Recognition of an archaeal core-binding domain by a minibinder

A leucine on a loop between two helices was the most distinctive residue of this site, offering a hydrophobic side chain beside backbone groups free to form hydrogen bonds. It belonged to the target, a core-binding (CB) domain-containing protein from Euryarchaeota. Nothing here was measured: all structures and effects on binding were computed predictions.

Target sequence: MIKIIDQFLQELKVNGTEEKTITDYSKFLKNINRLKALEKWEKTDVNKYILEKHNECLTETVKIYKVRLKRFFTWAGKSELVNHLNT

Starting minibinder, 91 residues: SNLSPAEVAKLLKQMKEDFEEIAKYGDVSGEMLANDLGILVKDPNTAGKSFEVLRDKMKFRGTKDPKEKKAIVKEMEKKTKSIVREYKKSQ

That leucine was the target's L58. Around it gathered the binder's D36, I39 and L40 from helix 2, and V84 and Y87 from helix 4, while binder K88 hydrogen-bonded to the target backbone at H54 and C57. A script chose mutations in the binder, making each candidate from the best design so far.

With F19D+D36N+K59E, the binder was predicted to bind less avidly. Binder D36 had hydrogen-bonded to the target's T61 and L58 backbone, whereas F19 in helix 1 and K59 in helix 3 had no lasting contacts. The candidate could not be placed reliably, leaving the cause open.

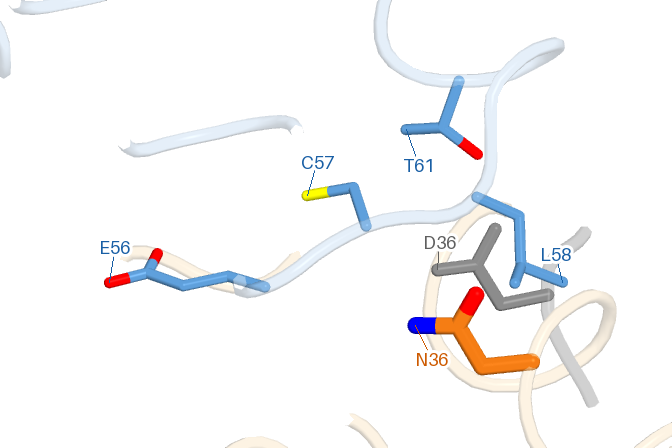
D36N near target L58 and T61, with the old side chain gray, the new one orange and target residues blue. Each close-up shows one of several predicted models, with close polar atoms joined by dashes; some don't hold up in repeat predictions, and the text doesn't count them.

The K16E+F19D mutant was expected to bind more avidly than the starting design, and both mutations were kept. Neither helix 1 position had steadily engaged the target. Now E16 made a backbone hydrogen bond with target K27, and binder D19 and E20 lay against the same lysine. The pose shifted, moving binder M32 from target T61 and I64 to K53 and C57. A more acidic helix plausibly suited this lysine-bearing face.

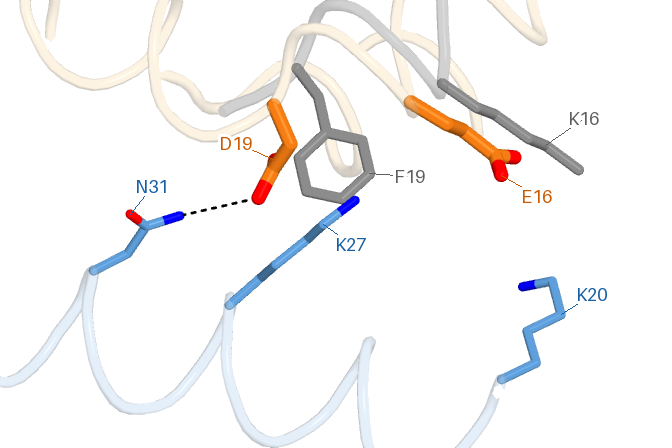
K16E+F19D near target K20, K27 and N31, with the old binder laid onto the new pose.

The Y87Q+K88N variant, modelled with the target, was seemingly a far weaker binder. It lost the aromatic ring beside target L58 and the lysine that reached the H54 and C57 backbone, and no dependable complex emerged. Either loss could have mattered.

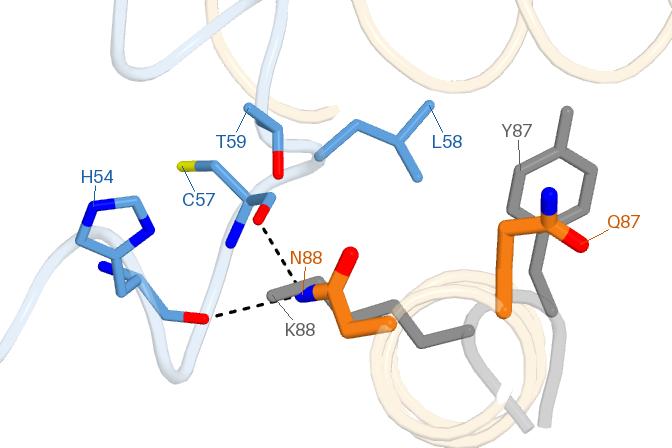
Y87Q+K88N near target H54, C57 and L58.

The E20W+K88I change seemed to hurt predicted binding badly, and the binder's position became uncertain. Tryptophan replaced an acid beside target K27, while isoleucine had no side-chain donor for the target backbone.

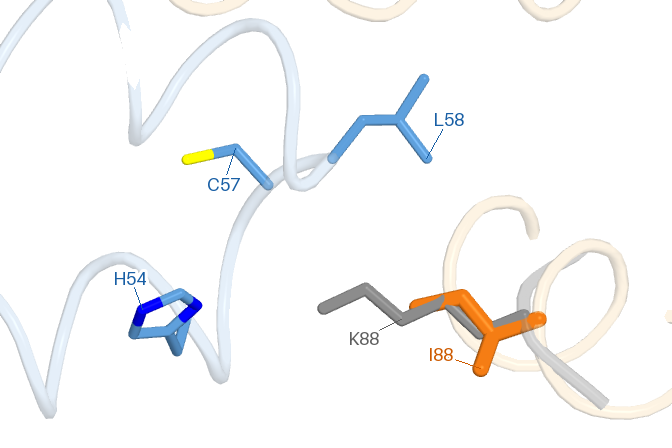
K88I near target H54, C57 and L58, laid onto the earlier design's pose.

With I39V+K88L, the binder was predicted to bind far less avidly. Binder I39 had rested against target L58 and E60. No trustworthy pose was found, but the repeated losses with K88 replaced suggested that its hydrogen bonds mattered.

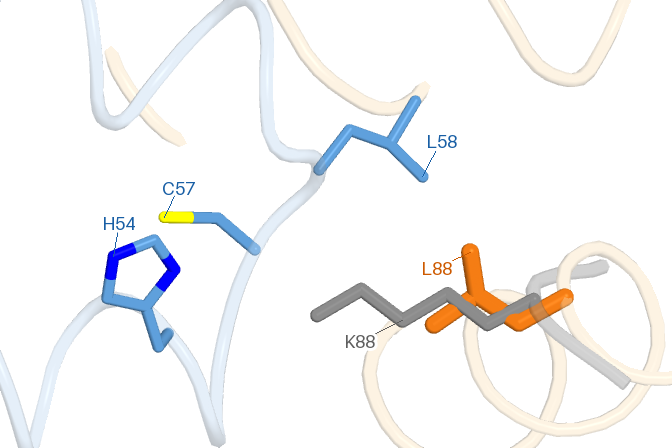
K88L near target H54, C57 and L58, laid onto the earlier design's pose.

The D19P+D36F mutant was expected to bind far less avidly than the best design so far, and its docking was unresolved. Proline may have distorted helix 1 beside target K27, and a bulky phenyl ring could not reproduce aspartate's hydrogen bonds to target L58 and T61.

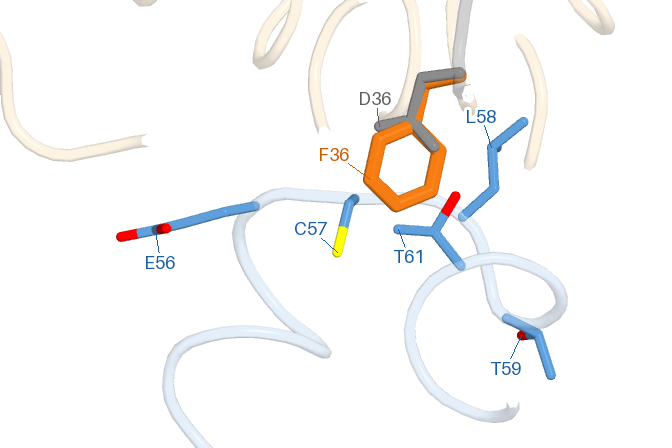
D36F near target C57, L58 and T61, laid onto the earlier design's pose.

Modelled in complex, the D19E+N35D variant appeared a much weaker binder. It lengthened the acid against target K27 and put a charge where binder N35 had grazed target T61 and I64. Charge beside an isoleucine may have been costly, though no reliable structure confirmed this.

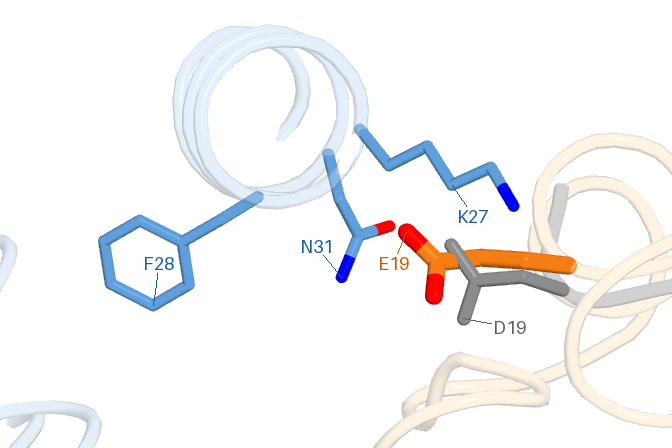
D19E near target K27, F28 and N31.

The E31D+N35T+V84I change seemed to do great harm to computed binding, leaving no clear arrangement. Binder E31 had formed a salt bridge with target R68, and V84 had touched target C57 and L58. The shorter acid, the branched threonine in helix 2 and the larger isoleucine could not be judged separately.

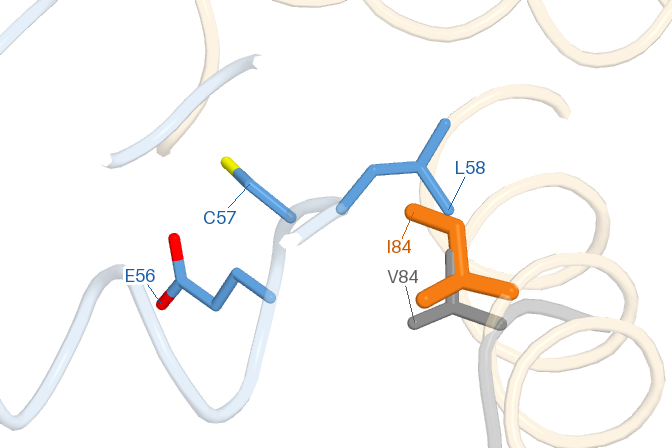
V84I near target E56, C57 and L58.

With E16N+K81Y+V84M, predicted binding was weaker. Binder N16 only brushed target K27, losing the backbone hydrogen bond. In helix 4, Y81 stayed against target E56, and M84 reached E56 as well as C57 and L58. Binder K88 gained contact with target L58 but lost its bond to C57, and binder M32 left target K53. The added packing apparently did not repay these losses.

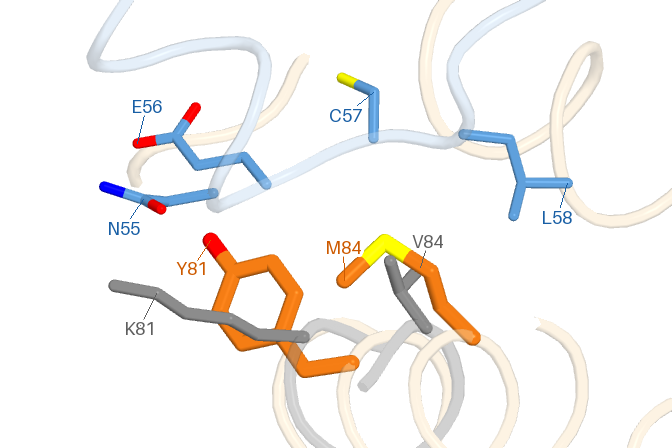
K81Y+V84M near target E56, C57 and L58.

The D19E+E20R+V84I mutant was expected to bind less avidly than the best design so far. Arginine put a positive charge where binder E20 had met target K27. Repulsion was plausible, but the complex was too uncertain to show it.

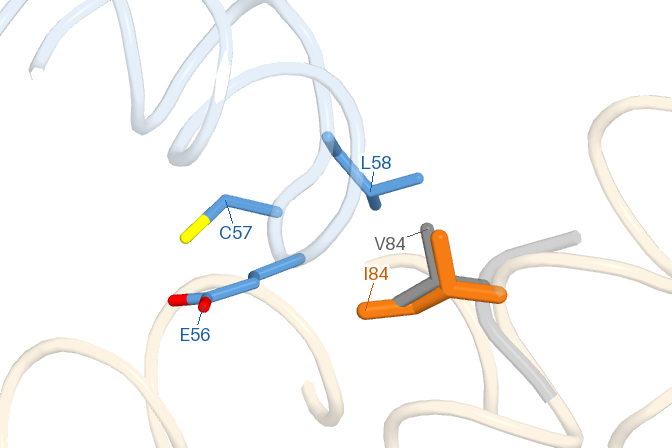
V84I beside target E56, C57 and L58.

The A23S+S29D variant, as modelled, was seemingly no different as a binder and was not kept. Binder position 23 in helix 1 traded glancing contacts with target N31 and R34 for K27, and loop position 29 traded N31 and Y65 for R68. As the pose shifted, binder E31 switched its salt bridge from target R68 to K20. The exchanges may have roughly cancelled.

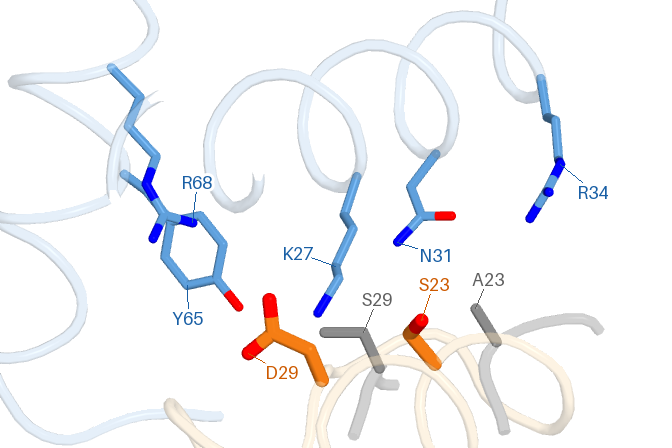
A23S+S29D near target K27, N31, R34, Y65 and R68.

The M32E+D36N+K81L change seemed to help predicted binding and was carried forward. Binder E32 kept methionine's packing against target C57 and Y65, adding a salt bridge to K53 and a hydrogen bond to Y65, despite the like charge of target E56 nearby. Binder N36 preserved the hydrogen bonds to target L58 and T61, L81 stayed against target E56, and K88 gained contact with target L58. The new polar bonds offered the likeliest explanation, although no mutation was tested alone.

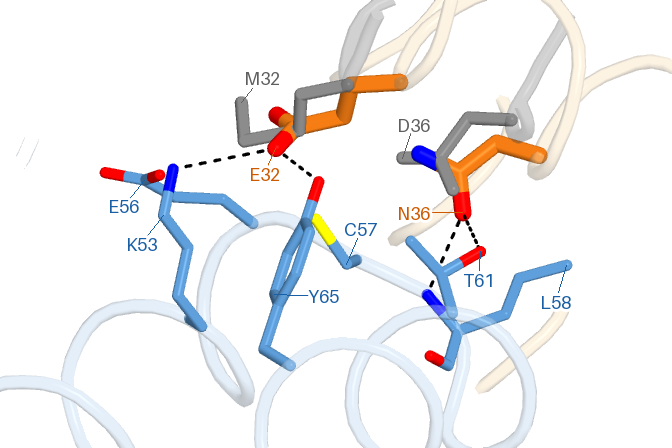
M32E+D36N near target K53, E56, L58, T61 and Y65.

With E16V+E32R, the binder was predicted to bind far less avidly and had no well-defined placement. Binder E16 had by then only skimmed target K20. Suspicion fell more on arginine, which reversed the charge facing target K53.

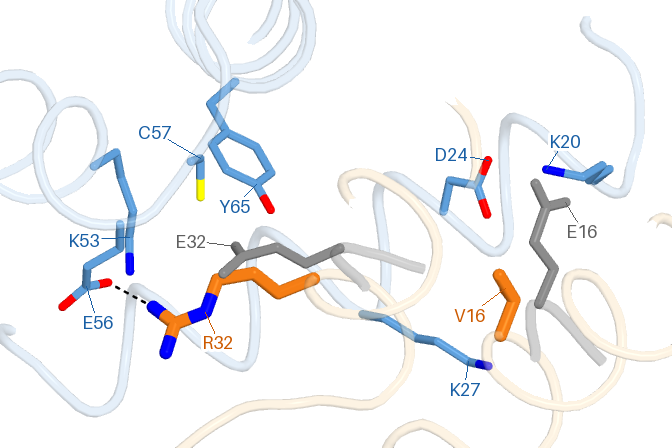
E16V+E32R near target K20, K27, K53 and Y65.

The E20D+E31Y mutant was expected to bind much less avidly than the best design so far. It shortened the acid beside target K27 and removed the charge paired with target R68. That salt bridge may have been worth the proximity of target D24, though no credible pose was available to check.

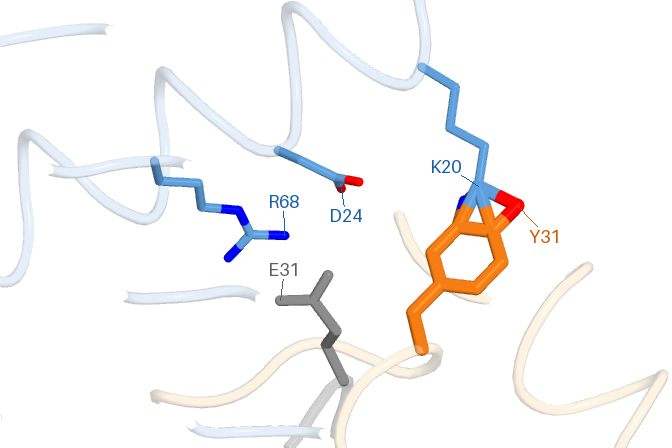
E31Y near target K20, D24 and R68.

In the model, the D19I+E31D+L40G variant was seemingly a far weaker binder. Binder D19 had by then formed a salt bridge with target K27, which isoleucine reduced to simple packing. Binder D31 retained the bridge to target R68. Glycine left position 40 scarcely touching target L58, and binder K88 also lost contact with that leucine. The lost charge pair, thinner hydrophobic cover and a more flexible helix were all plausible causes.

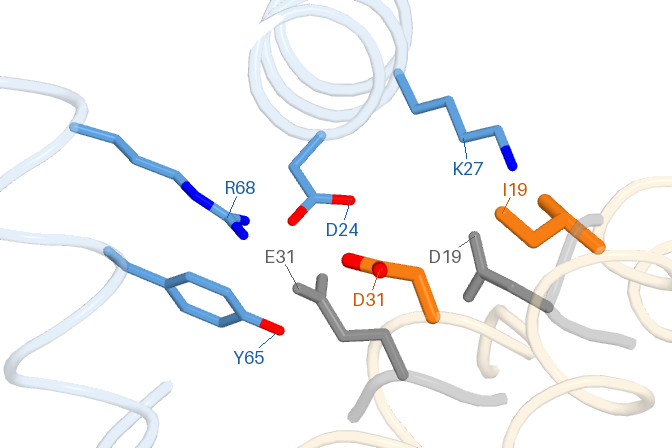
D19I+E31D near target D24, K27 and R68.

The E31K+N36D change seemed to hurt computed binding severely. Binder K31 lost the bridge to target R68 and found no steady partner, while D36 kept the hydrogen bonds to target L58 and T61. Helix 1 gained contacts, but binder E32 lost its bridge to target K53 and its packing against C57, suggesting that the disturbance spread along helix 2.

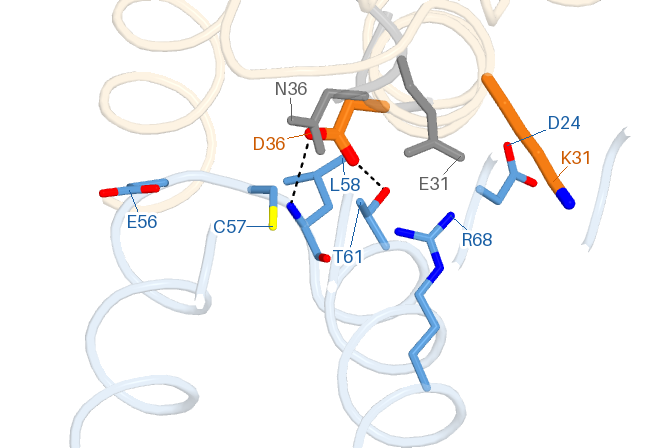
E31K+N36D near target D24, L58, T61 and R68.

With N35L+V84I, the binder was predicted to bind far more avidly, and both mutations were kept. Where asparagine had hardly reached target T61 and I64, binder L35 packed against both. Binder I84 added target E56 to its contacts with C57 and L58, although binder K88 slipped off L58. Fuller nonpolar packing probably explained the gain. V84I had also appeared in losing candidates, which pointed toward leucine without isolating its effect.

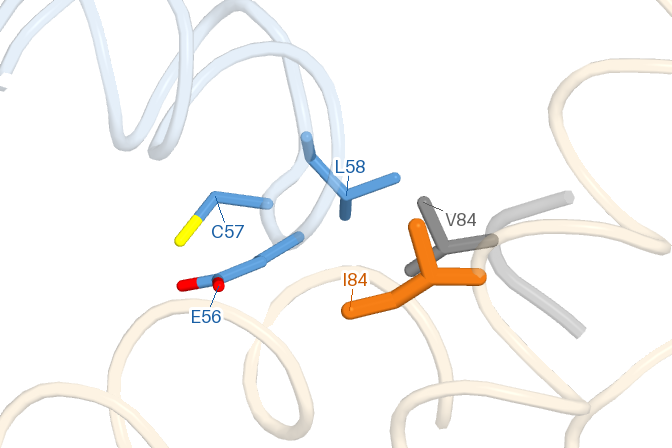
V84I alongside target E56, C57 and L58.

The E32M+N36D+I84V mutant was expected to bind less avidly than the best design so far. Restoring these starting residues preserved the hydrogen bonds at binder position 36, but removed the salt bridge to target K53, the hydrogen bond to Y65 and isoleucine's contact with E56. Some or all of those interactions presumably contributed.

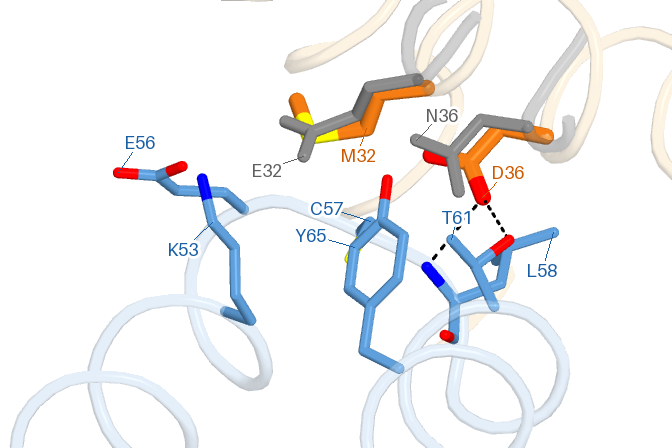
E32M+N36D near target K53, L58, T61 and Y65.

The best design overall carried K16E+F19D+M32E+N35L+D36N+K81L+V84I. It was predicted to bind far better than the start, with a confidently modelled interface.

Final sequence: SNLSPAEVAKLLKQMEEDDEEIAKYGDVSGEELALNLGILVKDPNTAGKSFEVLRDKMKFRGTKDPKEKKAIVKEMEKKTLSIIREYKKSQ

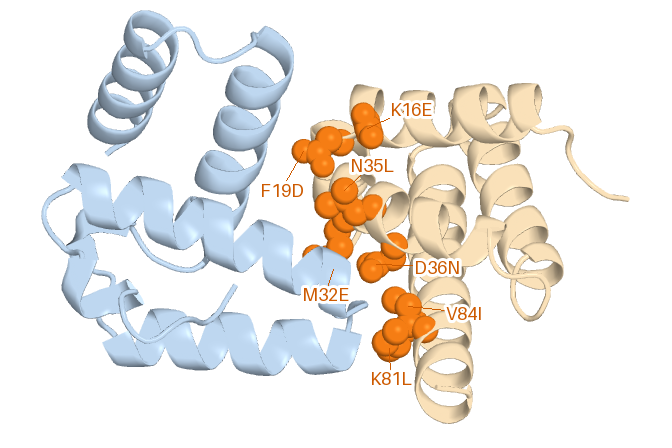
The whole final complex, with the target pale blue, the binder pale orange and side chains that differ from the start as orange spheres.

The predictions favored a binder that surrounded target L58 with hydrophobic side chains at positions 39, 40, 84 and 87, and laid leucine 35 against target T61 and I64. They favored hydrogen bonds to the backbone in and beside the target loop, from lysine 88 and a small polar residue at 36, where asparagine and aspartate both made them. Around this core they favored acids: binder E16 and D19 toward target K20 and K27, E31 toward target R68, and E32 toward target K53 and Y65. Since mutations always came in groups, the warnings were inferences, but the predictions argued against replacing binder K88 or E31, placing positive charge at 20, 31 or 32, adding charge at 35 or an aromatic ring at 36, and putting proline or glycine into the contacting helices.